The target was a chemotaxis phosphatase CheX-like domain-containing protein from Pseudomonadota.

Target sequence: MANLNEDELKVFVEAVRHYFQHQTGKQAEIRASYLADIGMPRYDYTGLITLSGKFRGCVYFSAPRLMVRELLIQLQEPDTREDNLLDAVGEVANTIAGNARRHFGNALDISVPVTIRGESEAIRSSVRARPFAILLRWQRHEAVVVVDIDSAN

Starting minibinder: MPVTIRLSSGGIVFLYEDDVDSLNDSYGVLVRFFKALSPEDQREVLETVKKRAEDNDDLQKLYDFLKQFRQ

Modelled complex:
């Protein structure tokens, strides 16, 4: 099973930077990303995208409620109700996966996002390999993007 | 361009030298990440950063910041 190489991992880091800069005009701070045998941070809301085709696995974005509320405010969405917070984290994950897909070509299918509040067995079931974690801070909130994918063939 | 550390344990770490906010800021996720590494992994990270810091002031600051949290 072929893991992503270092250049492929960096594509996802840049996809995260690109999301926050282009969508909000405010840069995300990324000080570390890692592919290591340690636990992943979890936050209040998670948006998860399943990938198939050239790569198989998932990408998810997990963030605290206050960060997701601030994100909606920066996107000029006045309705910050719970359903919209969940939709927002799904859209973040989808856009990050889409940004990364541009660099890998068109043989990649992206699922409809799954959105999750709190801890979920679905997240545990989707983490199969040694996941790649991108640790970020945006507007003083801490969040994570996790890339758990391998080359399919 | 990140500092890449290939750990003897089989992992890979990318550390980024950004000039946003002081590294003395309590950036909890970075500190928690570093503290969760084994002592051997911590040593390998610090050795690599120290070597790269010889001609890079931002990496010197990163080294000084991280070394205070080692086991």
């Amino acid at each position: 099973m072929a893991n992503l190489n270092e250049d492929e991992l960096k594509v996802f880091v840049e996809a995260v930077r690109h999301y926050f800069q282009h969508q909000t005009g405010k840069q995300a701070e990324i000080r570390a990303s890692y592919l290591a045998d340690i636990g992943m941070p979890r936050y209040d809301y998670t948006g998860l995208i399943t990938l198939s085709g050239k790569f198989r696995g998932c990408v998810y974005f997990s963030a605290p409620r206050l960060m997701v509320r601030e994100l909606l405010i920066q996107l000029q969405e006045p309705d910050t109700r719970e359903d919209n917070l969940l939709d927002a984290v799904g859209e973040v994950a989808n856009t990050i996966a889409g940004n990364a897909r541009r660099h890998f070509g068109n043989a990649l299918d992206i699922s409809v996002p799954v959105t999750i509040r709190g801890e979920s067995e679905a997240i545990r079931s989707s983490v199969r390999a040694r996941p790649f974690a991108i640790l970020l801070r945006w507007q003083r909130h801490e969040a994570v993007v996790v890339v758990d994918i391998d080359s399919a063939n | 361009m990140p500092v890449t550390i290939r750990l003897s344990s089989g992992g890979i770490v990318f550390l980024y030298e950004d000039d946003v906010d002081s590294l003395n800021d309590s950036y909890g996720v970075l500190v928690r990440f570093f503290k969760a590494l084994s002592p051997e992994d911590q040593r390998e990270v610090l050795e690599t950063v120290k070597k790269r810091a010889e001609d890079n002031d931002d990496l010197q600051k990163l080294y000084d910041f991280l070394k205070q949290f080692r086991q």

All structures and binding outcomes here were computed, not measured.

The first candidate was I12K/E17P/G28S/E40K. In the binder's second strand, I12 paired backbones with target L35 and packed against it. G28 in the first helix grazed target E142, while loop residue E17 and second-helix E40 had no lasting contact. The set was predicted to be affinity-enhancing and became the baseline. K12 kept the L35 contacts and added a salt bridge to target E6. That charge pair plausibly helped, though no replacement was tested alone here.

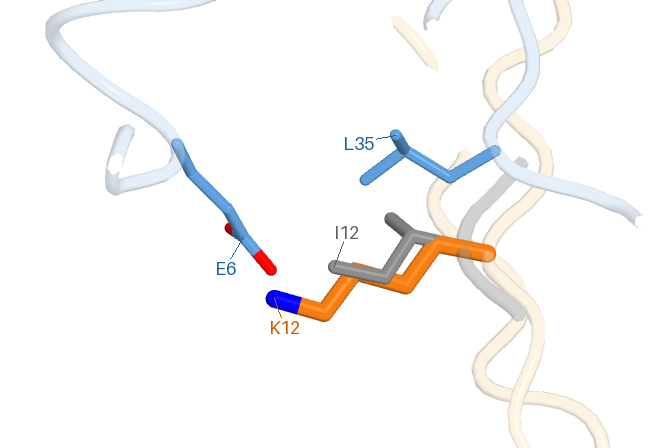
I12K beside target E6 and L35, with the old side chain gray, the new one orange and target residues blue. Only one of the repeated predictions is pictured each time, with dashes for its possible hydrogen bonds; a bond that most other predictions lack is treated as absent in the text.

F14L/Y16M replaced two binder aromatics. Strand residue F14 lay against target E6, L9, S33 and F132, and loop residue Y16 against target V13, I30, A32 and S33. The model expected binding to fall sharply, so the baseline stayed. No reliable pose emerged, but the aliphatic side chains probably could not fill the space left by the rings.

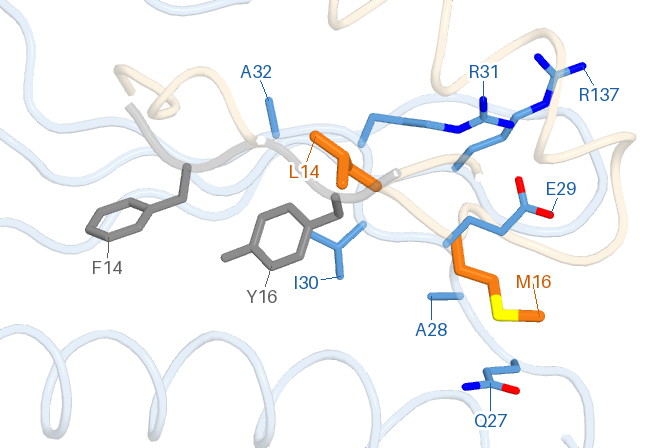
F14L/Y16M laid onto the earlier pose, near target I30, R31 and A32.

D19G/K40E removed a loop carboxylate near target E29 and returned the noncontacting position 40 to glutamate. This yielded a binder predicted to grip more firmly, and both replacements were carried forward. G19 made a backbone hydrogen bond to target R31. Relief of charge repulsion and a more adaptable loop were likely reasons, although position 40 may have contributed.

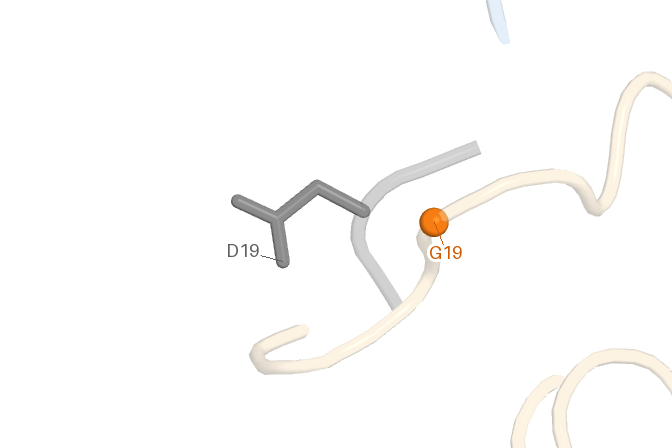
D19G, with the old binder laid onto the new pose and no target residue close enough to draw.

Next came D18S/F33L. The binder's D18 had a backbone hydrogen bond to target R31, and F33, on the first helix, nestled among target A32, Y34, I38 and L135. The computed verdict was affinity-reducing, and the pair was dropped. S18 only brushed R31, while L33 kept Y34 and L135 but lost A32 and I38. Leucine seemed too small to span that patch, though either replacement could have been responsible.

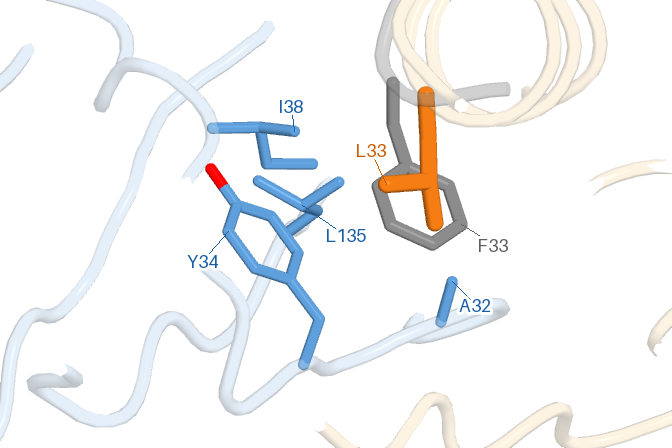
F33L with target A32, Y34, I38 and L135.

F14I/Y27D changed the ring beside target L9 and F132, along with a loop tyrosine that hydrogen-bonded to the backbone of target E29 and R31 and leaned on R31 and R137. Binding was expected to drop steeply, and neither was kept. I14 retained its backbone pairing with target S33 but lost the packing, and D27 had no stable contact. Strand pairing apparently could not make up for the missing aromatic surfaces.

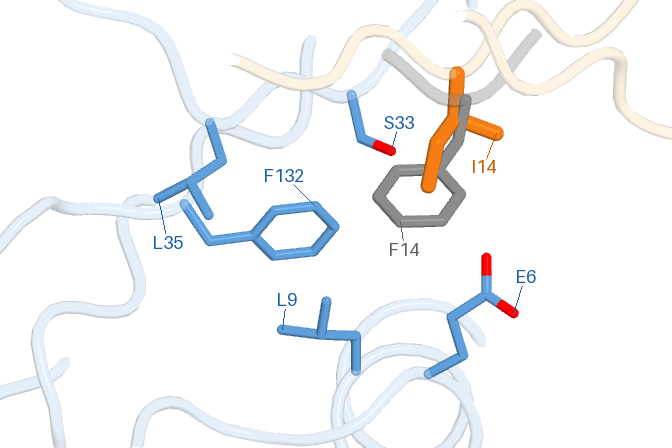
F14I with target E6, L9, S33, L35 and F132.

F14Y/L15R added a hydroxyl to the ring beside target L9 and F132 and put a charge on its strand neighbor, which had rested on target A32. The modelled grip was far weaker, leaving the baseline unchanged. Without a trustworthy pose the cause stayed open, but burying either polar group could have been costly.

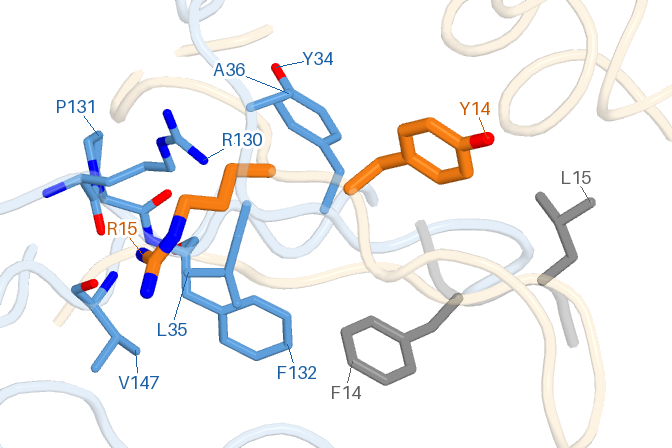
F14Y/L15R laid onto the earlier pose, near target Y34, L35, R130 and F132.

V29I lengthened a first-helix side chain that touched target L135 and E142, at a position with a backbone hydrogen bond to E142. The prediction was affinity-enhancing, and I29 joined the baseline. It kept those contacts and also reached target P41. Elsewhere, binder P17 gained a backbone hydrogen bond to target R31, and binder Y27 settled against target E29. As the only replacement, it earned the credit, probably because the extra carbon filled spare hydrophobic space.

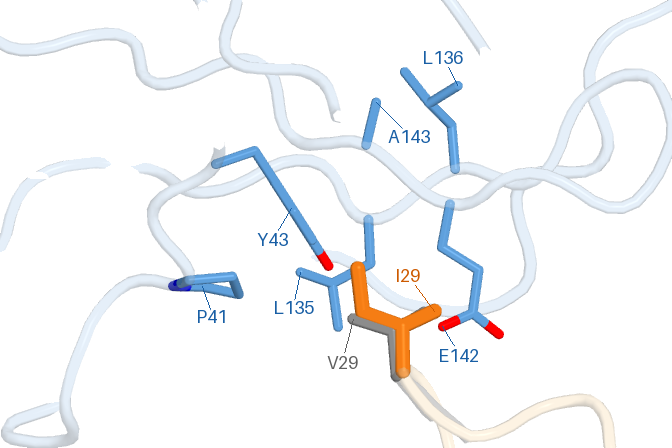
V29I among target P41, Y43, L135 and E142.

In G10A/Y16F/P17Q/F33S, the binder's G10 and P17 had made backbone hydrogen bonds to target R130 and R31, respectively. Y16 had hydrogen-bonded to target R31 and S33, and F33 had covered the patch around target Y34. The model expected binding to fall a long way, and the set was discarded. It gave no dependable pose. Trading a large ring for serine was an obvious suspect, but the effects could not be separated.

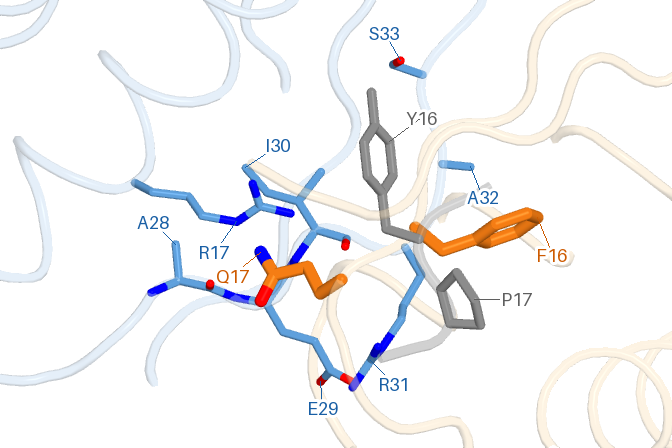
Y16F/P17Q laid onto the earlier pose, near target R17, I30, R31 and S33.

D18E/T48A extended the loop aspartate bonded through the backbone to target R31 and trimmed a second-helix residue with no regular target contact. The resulting binder was predicted to hold less firmly and was not adopted. E18 kept its bond, but those from binder G10 to target R130 and binder P17 to target R31 disappeared. A shift in the loop or the fold may have been to blame.

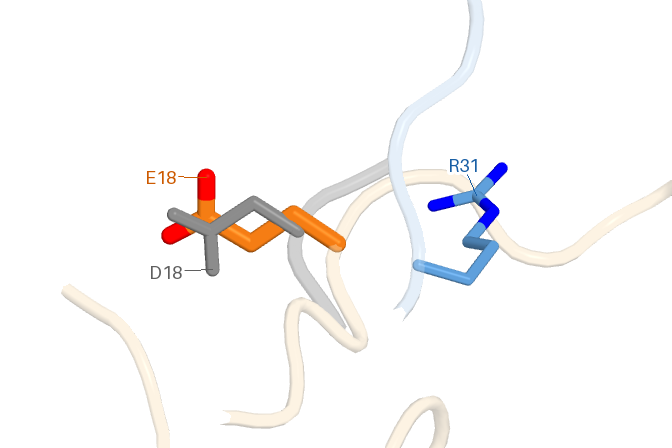
D18E next to target R31.

R6E/F14R/L30I/F33V altered both strands and the first helix. Binder R6 had formed a salt bridge with target E6, L30 had leaned on target R31, and F14 and F33 had covered the patches around target F132 and Y34. The set was computed to be strongly affinity-reducing, so the baseline stood. The new glutamate made no lasting contact, I30 scarcely reached R31, and V33 touched only Y34. R14 formed a salt bridge to target E6 but lost the ring's packing, suggesting that a charge pair could not repay so much lost surface.

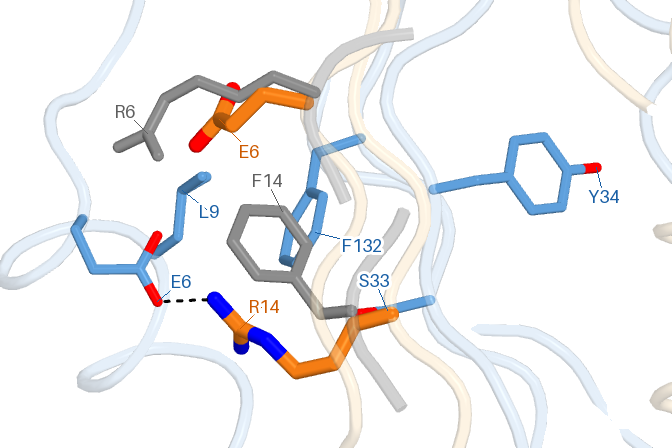
F14R and R6E with target E6, L9, S33, Y34 and F132.

R32Q/L37I replaced a first-helix arginine that hydrogen-bonded to target Y43 and formed a salt bridge with target E142, plus a loop leucine that skimmed target I38. Binding was expected to decline heavily, and both were set aside. I37 packed against I38, but Q32 held neither partner, and binder K12, F14 and L15 lost some packing. The likeliest reading was that the shorter, neutral glutamine no longer anchored the helix, although it was not tested alone.

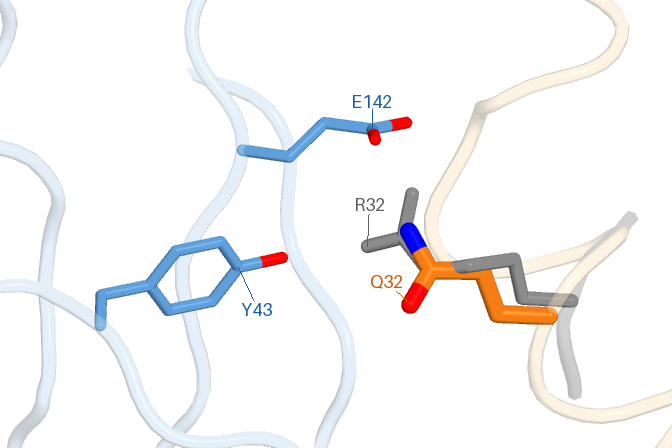
R32Q with target Y43 and E142.

F65Y changed a residue in the binder's third helix that had no persistent target contact. The predicted grip was weaker, so F65 stayed. Y65 did not engage the target either. The binder's loop rearranged its contacts, with Y16 and P17 losing backbone hydrogen bonds to target R31 while D18, S22 and L23 gained interactions. These mixed changes did not explain the result.

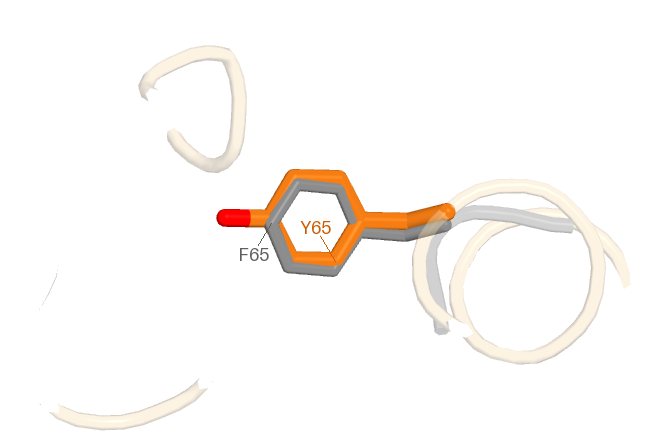
F65Y, with no target residue near enough to draw.

V20Y enlarged a loop residue resting on target R31. It was predicted to be roughly affinity-neutral, and the baseline kept valine. Y20 still lay against R31, while hydrogen bonds from binder P17 to target R31 and binder Y27 to target E29 were lost. The site seemed to have room for a ring without rewarding it.

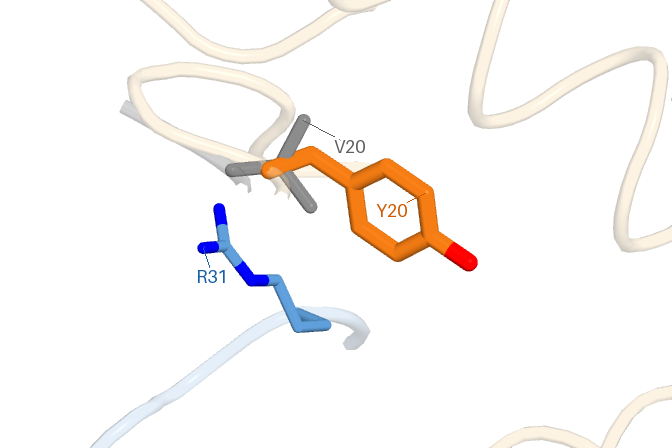
V20Y beside target R31.

L23F/S26E/I29T/A36V involved loop residues L23, which grazed target E29, and S26, which grazed target R137 and E142. On the first helix, I29 had contacted target P41, L135 and E142, and A36 had sat against target I38. The model expected a large fall in binding, and nothing was carried forward. E26 gained a backbone hydrogen bond to R137 and a salt bridge to target R140. However, F23 found no steady partner, T29 lost P41 and the backbone bond to E142, and V36 hardly met I38. A poorer helix fit probably outweighed the polar gains.

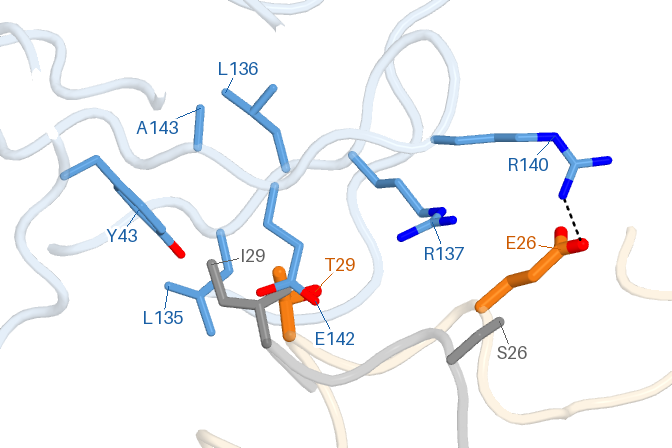
I29T and S26E with target L135, R137, R140 and E142.

K12M took the charge off the strand residue that formed a salt bridge with target E6 and paired with target L35. This gave a binder modelled to grip less firmly, so lysine remained. M12 kept the L35 contacts and touched E6, and binder T4 gained a hydrogen bond to E6, but the salt bridge was gone, as were contacts made by binder G10, P17 and Y27. Like the earlier set containing I12K, this suggested that a positive charge suited position 12 better than a purely hydrophobic side chain.

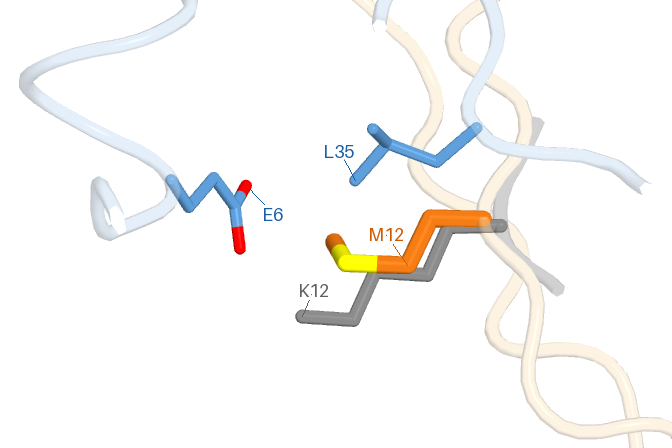
K12M with target E6 and L35.

Y27H/I29Y changed the loop tyrosine lying against target E29, R31 and R137, and the helix isoleucine against target P41, L135 and E142. The prediction was strongly affinity-reducing, and the baseline was retained. H27 had no stable contact. Y29 reached target Y43 and the backbone of target R42 but gave up E142, and binder K12 lost its salt bridge to target E6. The bulkier ring may have displaced the binder, the loss of Y27 may have loosened it, or both.

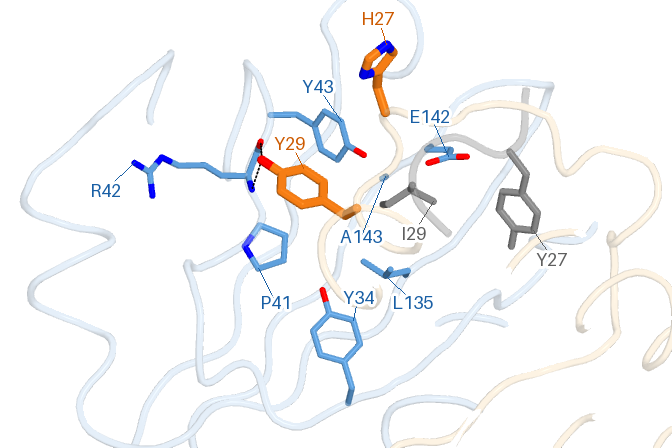
I29Y and Y27H with target P41, R42, Y43, L135 and E142.

The best design overall was the starting binder with I12K/E17P/D19G/G28S/V29I. It had a confidently modelled interface and was predicted to bind far better than the start.

Final sequence: MPVTIRLSSGGKVFLYPDGVDSLNDSYSILVRFFKALSPEDQREVLETVKKRAEDNDDLQKLYDFLKQFRQ

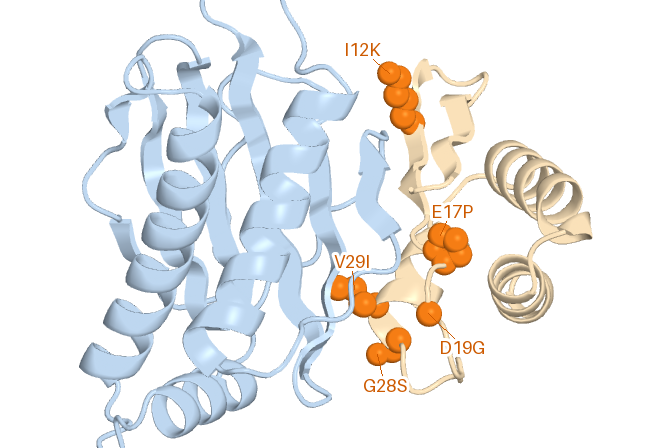
The whole final complex, with the target pale blue, the binder pale orange and side chains that differ from the start as orange spheres.

The predictions favored a binder whose second strand and following loop paired backbones with target L35, S33 and R31, supported by aromatic side chains. Binder F14 covered target L9 and F132, Y16 covered target V13 and I30 through S33, Y27 lay against target R31 and R137, and F33 spanned target A32, Y34, I38 and L135. Every candidate that replaced one of these rings fared worse, although each carried other replacements too.

Around that core, the predictions favored isoleucine at binder position 29, long enough to reach target P41, and positive side chains facing the target's acids: R6 and K12 toward target E6, and R32 toward target E142. Single replacements supported I29 and K12 most directly. The preferred loop kept its backbone hydrogen bonds to target R31 and had glycine at position 19 in place of an acid near target E29, while position 20 accepted valine or tyrosine. The predictions argued against shrinking the aromatic anchors, neutralizing K12 or R32, trading packing for new polar contacts, and assuming that a residue outside the interface, such as binder F65, was free to change.